The target is an SH3 domain-containing protein from Stappiaceae.

Target sequence: MNVRNGPERAHDIVWTFVKAGLPVEIIQEFDNWRRIRDWEGNEGWVFHSLLSGRRTALVTPWEEGVRTPLRARSRSDAQIVAELEPFVLVSVSECAGGWCRVNGDNFDGWMDQTRLFGVYPDELVD

Starting minibinder sequence: QRFEAPDPNVRLTRAELRAIVDEFRENVRRGVLVPGVSEDDEYEFEFDEDDYDFDEDDGEYRVSGLQFRVRRR

Backbone model:
Amino acid sequence: MNVRNGPERAHDIVWTFVKAGLPVEIIQEFDNWRRIRDWEGNEGWVFHSLLSGRRTALVTPWEEGVRTPLRARSRSDAQIVAELEPFVLVSVSECAGGWCRVNGDNFDGWMDQTRLFGVYPDELVD
Amino acid sequence: QRFEAPDPNVRLTRAELRAIVDEFRENVRRGVLVPGVSEDDEYEFEFDEDDYDFDEDDGEYRVSGLQFRVRRR
């Protein structure tokens, strides 16, 4: 089993769990190594140069069947320009005031910051 | 605490990849990095570079993360 203790004892994998571009939380640092945690709470160690300061996020990975509006401005009454499914990966260029500007291949707009895994609730990203 | 993302464009020579793996192995052996499994067990560390994409034209691996295998003894 991965990072969790399991009932089987044959062997376990200690991995640097990464998929290119997925946001991970740095929860511990030691020298050249970073302890990371993904959206499901899985933990592992990754060498520092394999990470970048590039900001990404996942749309509501904790929910199913609910789309999140992407808006033309950072306001709840702004025109909806797209609706994003759970688990869509987005690039994050800016977060302030409870809103993040995010983009992908075919969309660019503002999303409620609390709907994203990859930013903290009040985090300023600029 | 902060968020980062794996860089999809990291390239490593065989020597660089081996150095990183050796550093991880040594830090686990010394007890300074704790594996993501039970702390009470002895571990045998395994790494297989064949799990990674090797670019024969420039002699480098494309790496977006390293996978380490640990077996209990």
């Amino acid at each position: 089993m991965n990072v969790r203790n399991g009932p089987e004892r044959a062997h376990d994998i200690v991995w640097t769990f990464v998929k290119a571009g997925l946001p991970v939380e740095i929860i511990q640092e030691f020298d050249n190594w970073r302890r990371i945690r993904d959206w499901e709470g899985n933990e592992g160690w990754v060498f520092h140069s394999l990470l970048s300061g590039r900001r990404t996020a996942l749309v509501t990975p904790w929910e199913e069947g609910v789309r999140t509006p992407l808006r033309a401005r950072s306001r709840s009454d702004a025109q909806i320009v797209a609706e994003l499914e759970p688990f869509v990966l987005v690039s994050v260029s800016e977060c302030a005031g409870g809103w993040c500007r995010v983009n992908g291949d075919n969309f660019d707009g503002w999303m409620d910051q609390t709907r994203l895994f990859g930013v903290y609730p009040d985090e300023l990203v600029d | 605490q902060r968020f980062e993302a794996p860089d999809p464009n990291v390239r490593l020579t065989r020597a660089e990849l081996r150095a990183i793996v050796d550093e991880f192995r040594e830090n686990v052996r010394r007890g300074v990095l704790v594996p993501g499994v039970s702390e009470d067990d002895e571990y045998e560390f395994e790494f297989d570079e064949d799990d990674y994409d090797f670019d024969e034209d420039d002699g480098e691996y494309r790496v977006s993360g390293l996978q380490f295998r640990v077996r209990r003894r």

All structures and outcomes here come from computation, not from measurements of binding.

## Variant 1

What does the binder loop change E4→M do?

Prediction: The variant is predicted to bind better and becomes the parent, the design that further changes build on. Both residues form a backbone hydrogen bond with target V24 and touch I26, L51 and S52. Methionine probably suits this largely nonpolar patch better than charged glutamate. Binder D51 also gains a salt bridge to target R4.

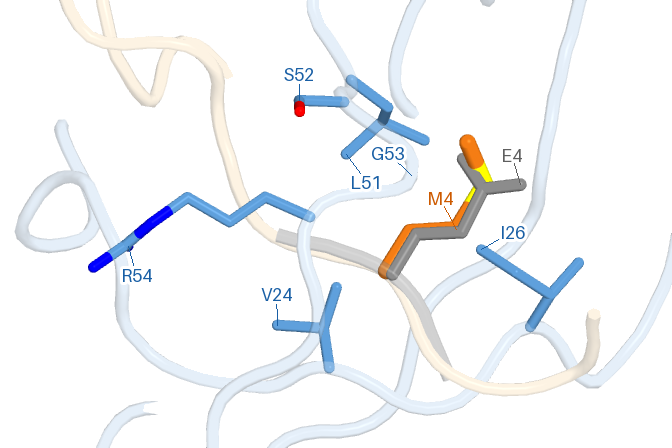
E4→M near target V24, I26, L51 and S52, with the old side chain gray, the new one orange and target residues blue. In every panel, a dashed line is a polar contact in that particular model; the text goes by what most predictions agree on, which may be fewer bonds.

## Variant 2

How do the loop changes A5→K, V10→L and R73→H fare together?

Prediction: They are predicted to be severely damaging and are dropped. In the parent, binder A5 contacts target G21 and S52, binder V10 meets target L50, and binder R73 grazes target H11 and D12. The variant cannot be placed reliably on the target, so its contacts cannot identify a culprit.

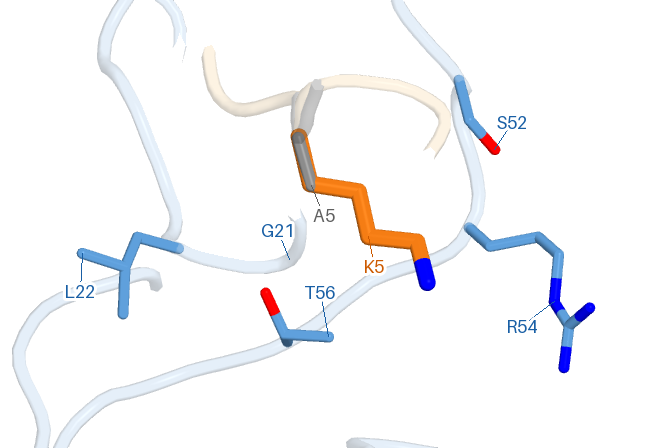
A5→K near target G21, S52 and R54.

## Variant 3

What follows when A5→G removes a methyl group from the binder?

Prediction: Binding is predicted to worsen, so alanine stays. Glycine keeps the backbone hydrogen bond with target S52 but loses contact with G21. That loss, or a more flexible loop, may outweigh the contacts gained elsewhere with target A20 and T16.

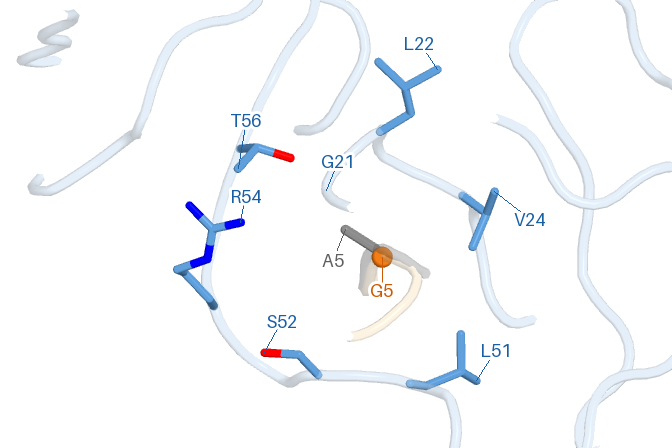
A5→G beside target G21 and S52.

## Variant 4

How does the longer, polar side chain of A5→Q compare?

Prediction: It is predicted to be tolerated, with no clear gain, and the parent stands. Glutamine keeps alanine's contacts, rests against target S52 and hydrogen-bonds to the backbones of G21 and R54. Losing the salt bridge from binder D51 to target R4 may offset these additions.

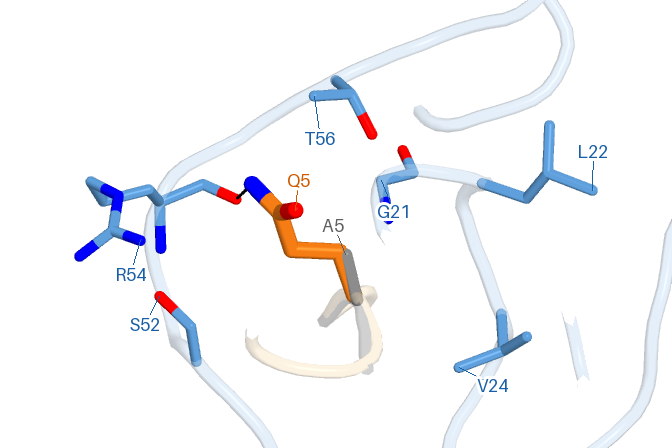
A5→Q among target G21, S52 and R54.

## Variant 5

Does removing a binder loop charge with R2→L matter?

Prediction: Modelled binding is about the same, and the change is not kept. Both residues hydrogen-bond to target I26 backbone to backbone, an interaction that needs no particular side chain.

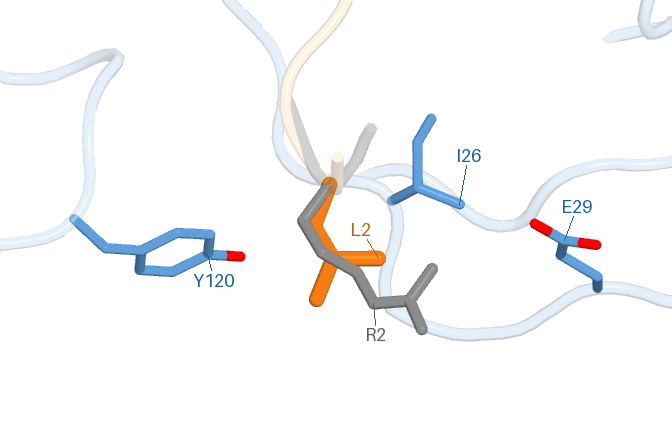
R2→L near target I26, E29 and Y120.

## Variant 6

What comes of combining the loop changes A5→Q, V32→M and G65→L?

Prediction: The combination is predicted to stabilize the complex and becomes the parent. The binder shifts, and its Q5 adds a hydrogen bond to the target R54 backbone. Binder M32 touches target F30, as valine does. Binder L65 trades glycine's backbone bond with target V18 for nonpolar contacts with V18 and V46. Since A5→Q alone is neutral, the other changes probably contribute, but neither is tested separately.

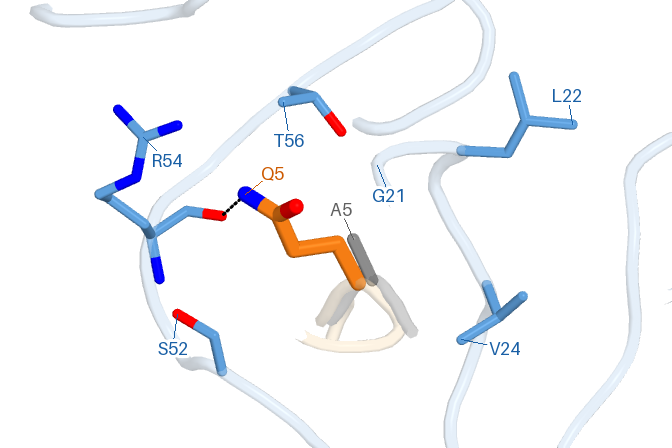
A5→Q with target G21, S52 and R54.

## Variant 7

What does V10→L do on its own?

Prediction: The variant is predicted to bind worse, so valine remains. Either side chain touches target L50, but binder E23 no longer lies against target W33. The larger leucine may disturb the fit beyond its own site.

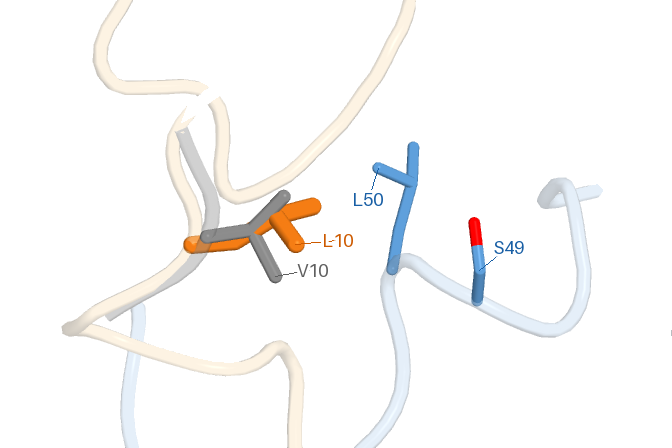
V10→L beside target S49 and L50.

## Variant 8

How does the binder respond to F3→P in its N-terminal loop?

Prediction: The change is predicted to destabilize the complex and is discarded. Phenylalanine nestles among target V24, E25, F117, G118, V119 and Y120, whereas proline reaches only R55, G118 and Y120. Binder R2 also loses a hydrogen bond to target Y120. This broad patch seems to need a large side chain, and proline may also distort the backbone.

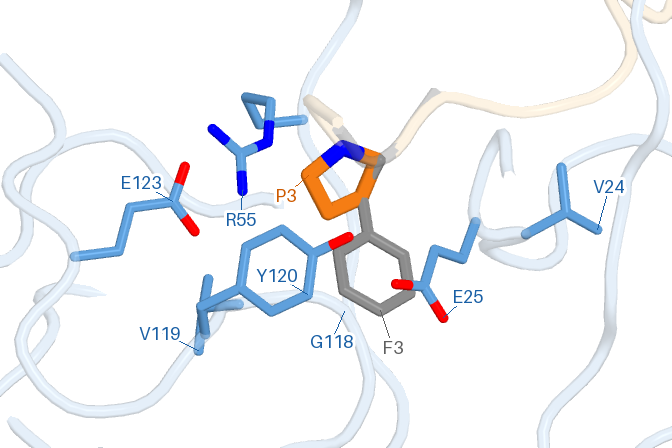
F3→P near target V24, R55, G118 and Y120.

## Variant 9

What is the effect of D7→G, further along that loop?

Prediction: Weaker binding is predicted, and aspartate stays. Glycine preserves the backbone hydrogen bond with target L50 but gives up contact with S52. The missing side chain and added flexibility may loosen this stretch.

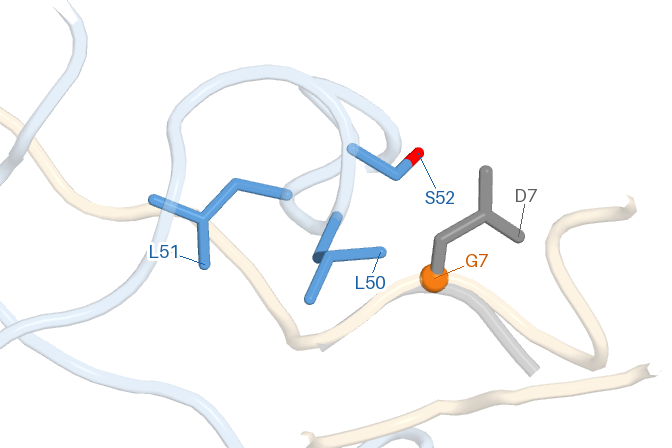
D7→G alongside target L50, L51 and S52.

## Variant 10

What happens with F24→T in the binder's first helix?

Prediction: It is predicted to be damaging and is not adopted. Both residues touch target W33, and binder V34 gains contact with target I13, so the contacts alone do not explain the result. Small, polar threonine may cover tryptophan less well than an aromatic ring does.

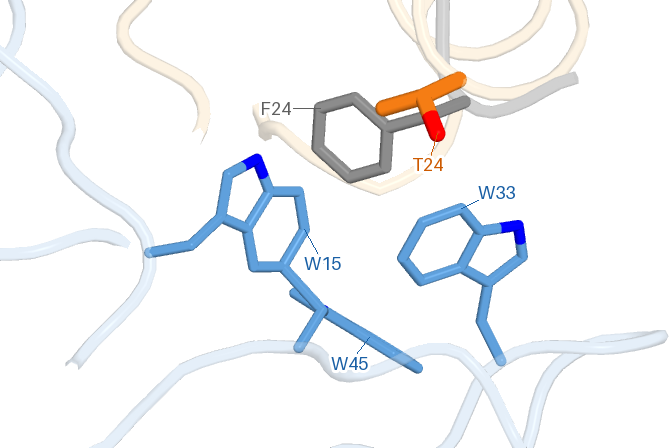
F24→T near target W15, W33 and W45.

## Variant 11

How does the binder loop change L33→W play out?

Prediction: The variant is predicted to bind worse, and leucine is retained. Leucine sits against target F30, W33 and W45. Tryptophan keeps the backbone hydrogen bond to target W45 but leans on R35 instead, suggesting that it is too bulky for the aromatic cluster.

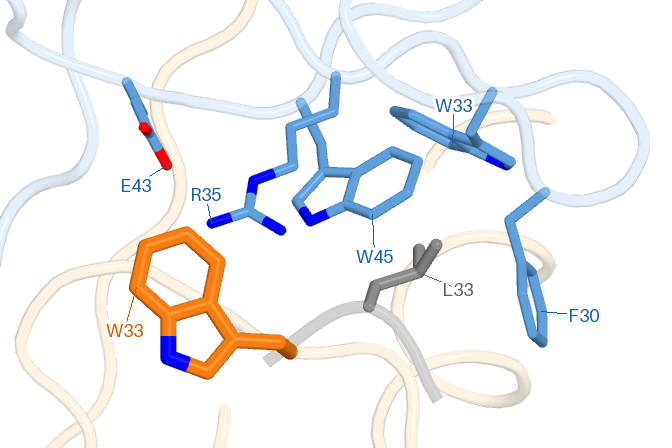
Binder L33→W among target F30, W33, R35 and W45.

## Variant 12

What does F45→V do in the binder's first strand?

Prediction: It is predicted to be advantageous, and this variant becomes the parent. Neither residue contacts the target consistently, although binder V34 now meets target I13. The benefit may be indirect, through the way the binder folds.

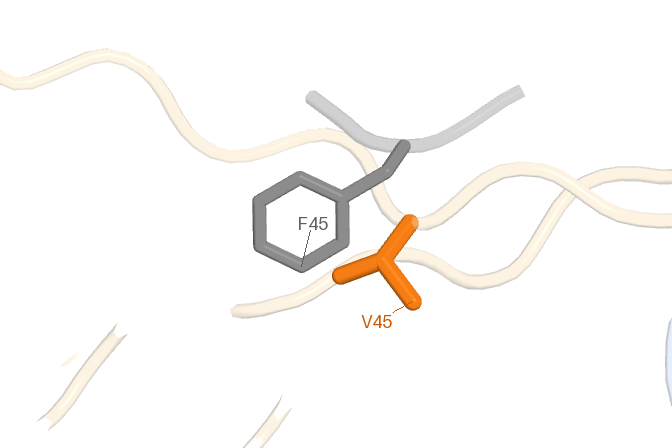
Binder F45→V, with no target residue close enough to draw.

## Variant 13

What results from placing an aromatic ring in a binder loop with S64→F?

Prediction: The change is predicted to destabilize the complex, so serine stays. Both residues touch only target A20. The contacts offer no clear cause, though the large nonpolar ring may be left poorly buried.

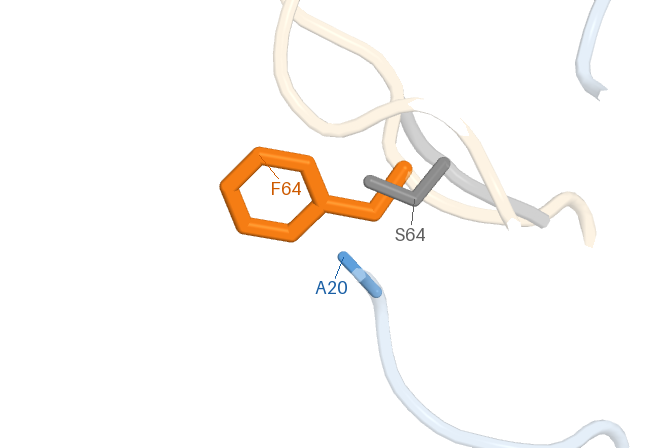
S64→F beside target A20.

## Variant 14

Does adding a hydroxyl group with the binder loop change F47→Y make a difference?

Prediction: Predicted binding worsens, and the parent stands. Neither ring has a lasting target contact, yet binder R2 loses its salt bridge to target E29, and binder S64 and L65 part from target A20 and V18, respectively. The hydroxyl may unsettle the binder's own packing.

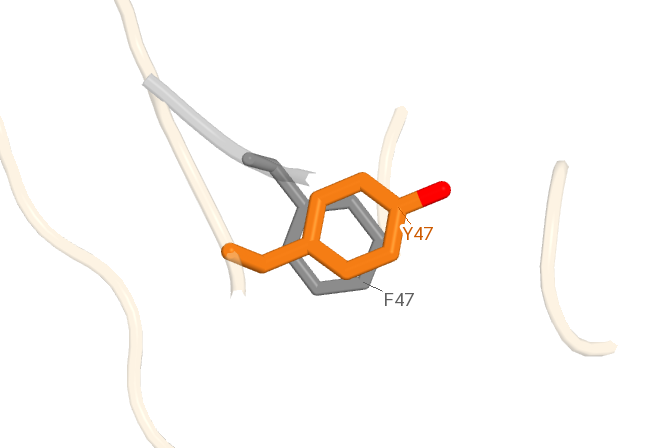
Binder F47→Y, with no target residue near enough to show.

## Variant 15

What happens when E23→R reverses a charge in the binder's first helix?

Prediction: The variant is predicted to bind far worse and is dropped. Glutamate hydrogen-bonds to target N32 and W33 and lies against the latter, despite the nearby negative charge of D31. Arginine only brushes target N32, W33 and F47. Those hydrogen bonds appear to matter more than relieving the repulsion.

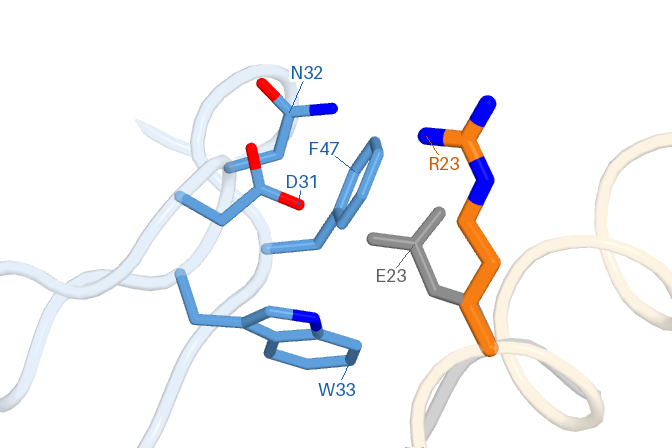
E23→R near target D31, N32, W33 and F47.

## Variant 16

How do the loop changes F47→Y, S64→F and Q67→P behave together?

Prediction: They are predicted to be damaging, and none is kept. Binder Y47 makes no steady target contact, binder F64 still meets target A20, and proline loses glutamine's faint contacts with target W15, T16 and F17. The salt bridge from binder R2 to target E29 disappears again. The first two changes are each unfavorable alone, so proline's role is unclear.

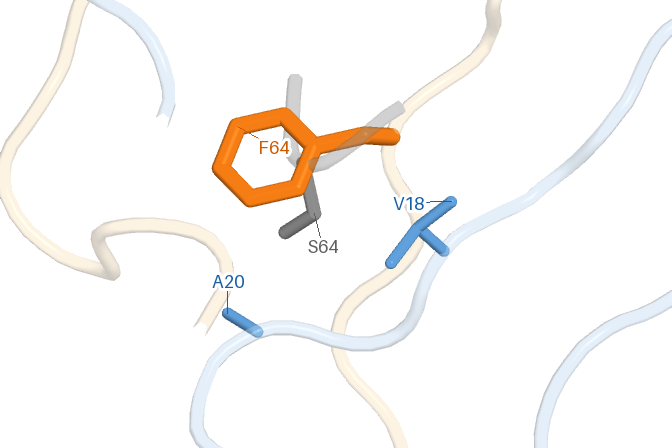
S64→F near target V18 and A20, with the old binder overlaid on the new pose.

## Variant 17

What about D7→N combined with S64→F and Q67→P?

Prediction: This set is predicted to destabilize the complex, leaving the parent in place. Neutral asparagine keeps the backbone bond with target L50 but lacks aspartate's salt bridge to R54. Binder F64 spreads across target V18, K19 and A20, while binder P67 skims target W15. Binder P6 loses its hold on target G21 and V24. These losses may contribute, but no single change can be blamed.

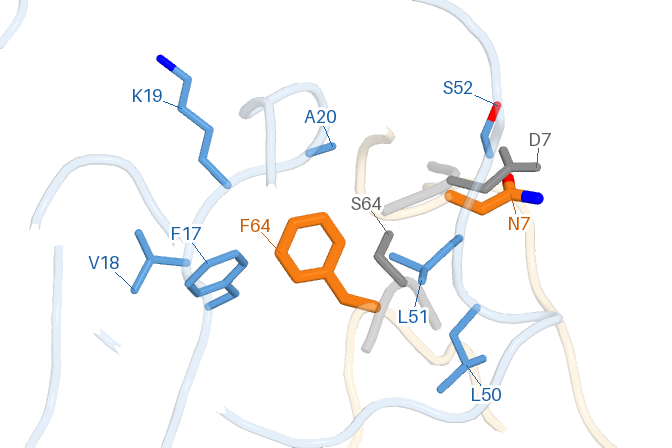
D7→N and S64→F near target V18, K19, A20, L50 and S52.

## Variant 18

How does replacing a binder loop proline through P6→M turn out?

Prediction: The variant is predicted to bind worse, so proline remains. Methionine keeps the contacts with target G21 and V24, exchanges A20 for L51 and adds a backbone hydrogen bond with L22. Proline's rigidity may be worth more than the added interactions.

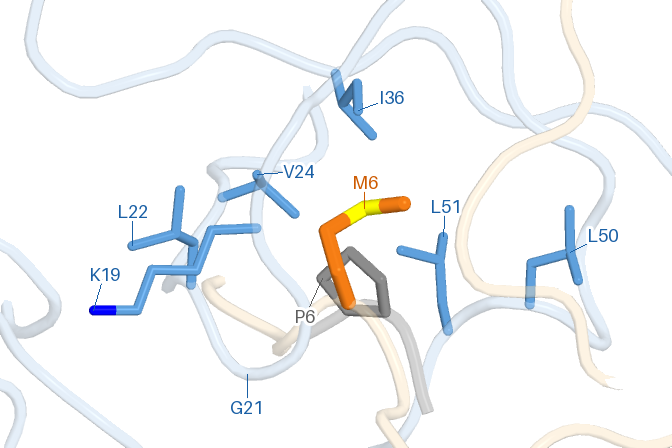
P6→M among target G21, L22, V24 and L51.

## Variant 19

What does the nonpolar substitution Q5→L do next door?

Prediction: It is predicted to be damaging, and glutamine stays. Leucine keeps the backbone bond with target S52 and touches G21, L22, R54 and T56, but its side chain cannot hydrogen-bond to the R54 backbone. That loss, along with lost contacts at target I13 and A20, may explain the decline.

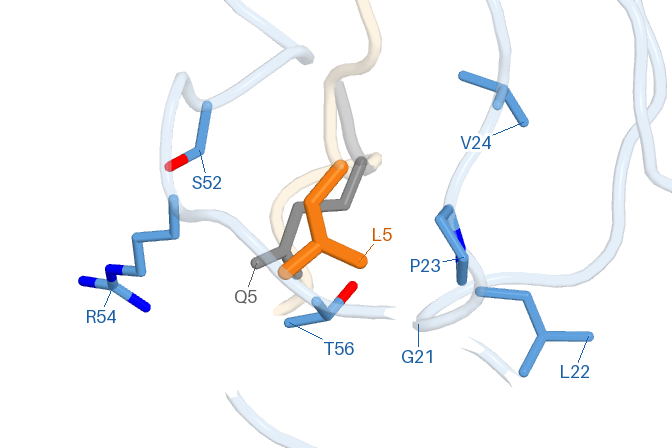
Q5→L near target G21, L22, S52, R54 and T56.

## What the predictions favor

The best design is variant 12, which carries E4→M, A5→Q, V32→M, F45→V and G65→L. It is predicted to bind far better than the starting design, with a confidently modelled interface.

Final sequence: QRFMQPDPNVRLTRAELRAIVDEFRENVRRGMLVPGVSEDDEYEVEFDEDDYDFDEDDGEYRVSLLQFRVRRR

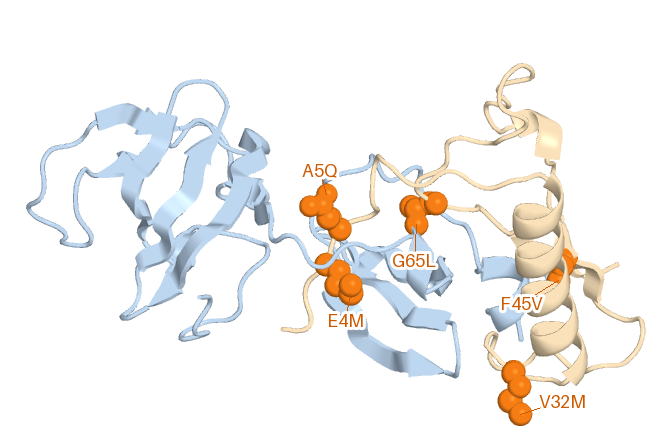
The final complex, with the target pale blue, the binder pale orange and side chains that differ from the start shown as orange spheres.

The predictions favor an N-terminal binder loop that forms backbone hydrogen bonds with target I26, V24, S52, G21 and L50. Along that loop, they prefer aromatic F3, nonpolar M4, rigid P6 and acidic D7, which pairs with target R54. Binder position 5 accepts alanine or glutamine, and position 2 accepts arginine or leucine.

Around target F30, W33 and W45, the preferred binder residues are hydrogen-bonding E23, aromatic F24 and medium-sized, nonpolar L33. Compact binder V10 suits target L50. Binder M32 and L65 offer nonpolar contacts of untested individual value, while away from the interface the binder fares better with valine at 45 and phenylalanine at 47.

The predictions argue most clearly against arginine at binder position 23. They also disfavor glycine at 5 or 7, leucine at 5, methionine at 6, removing the aromatic rings at 3 or 24, and added bulk at 10, 33 or 64. Extra contacts alone do not ensure better predicted binding.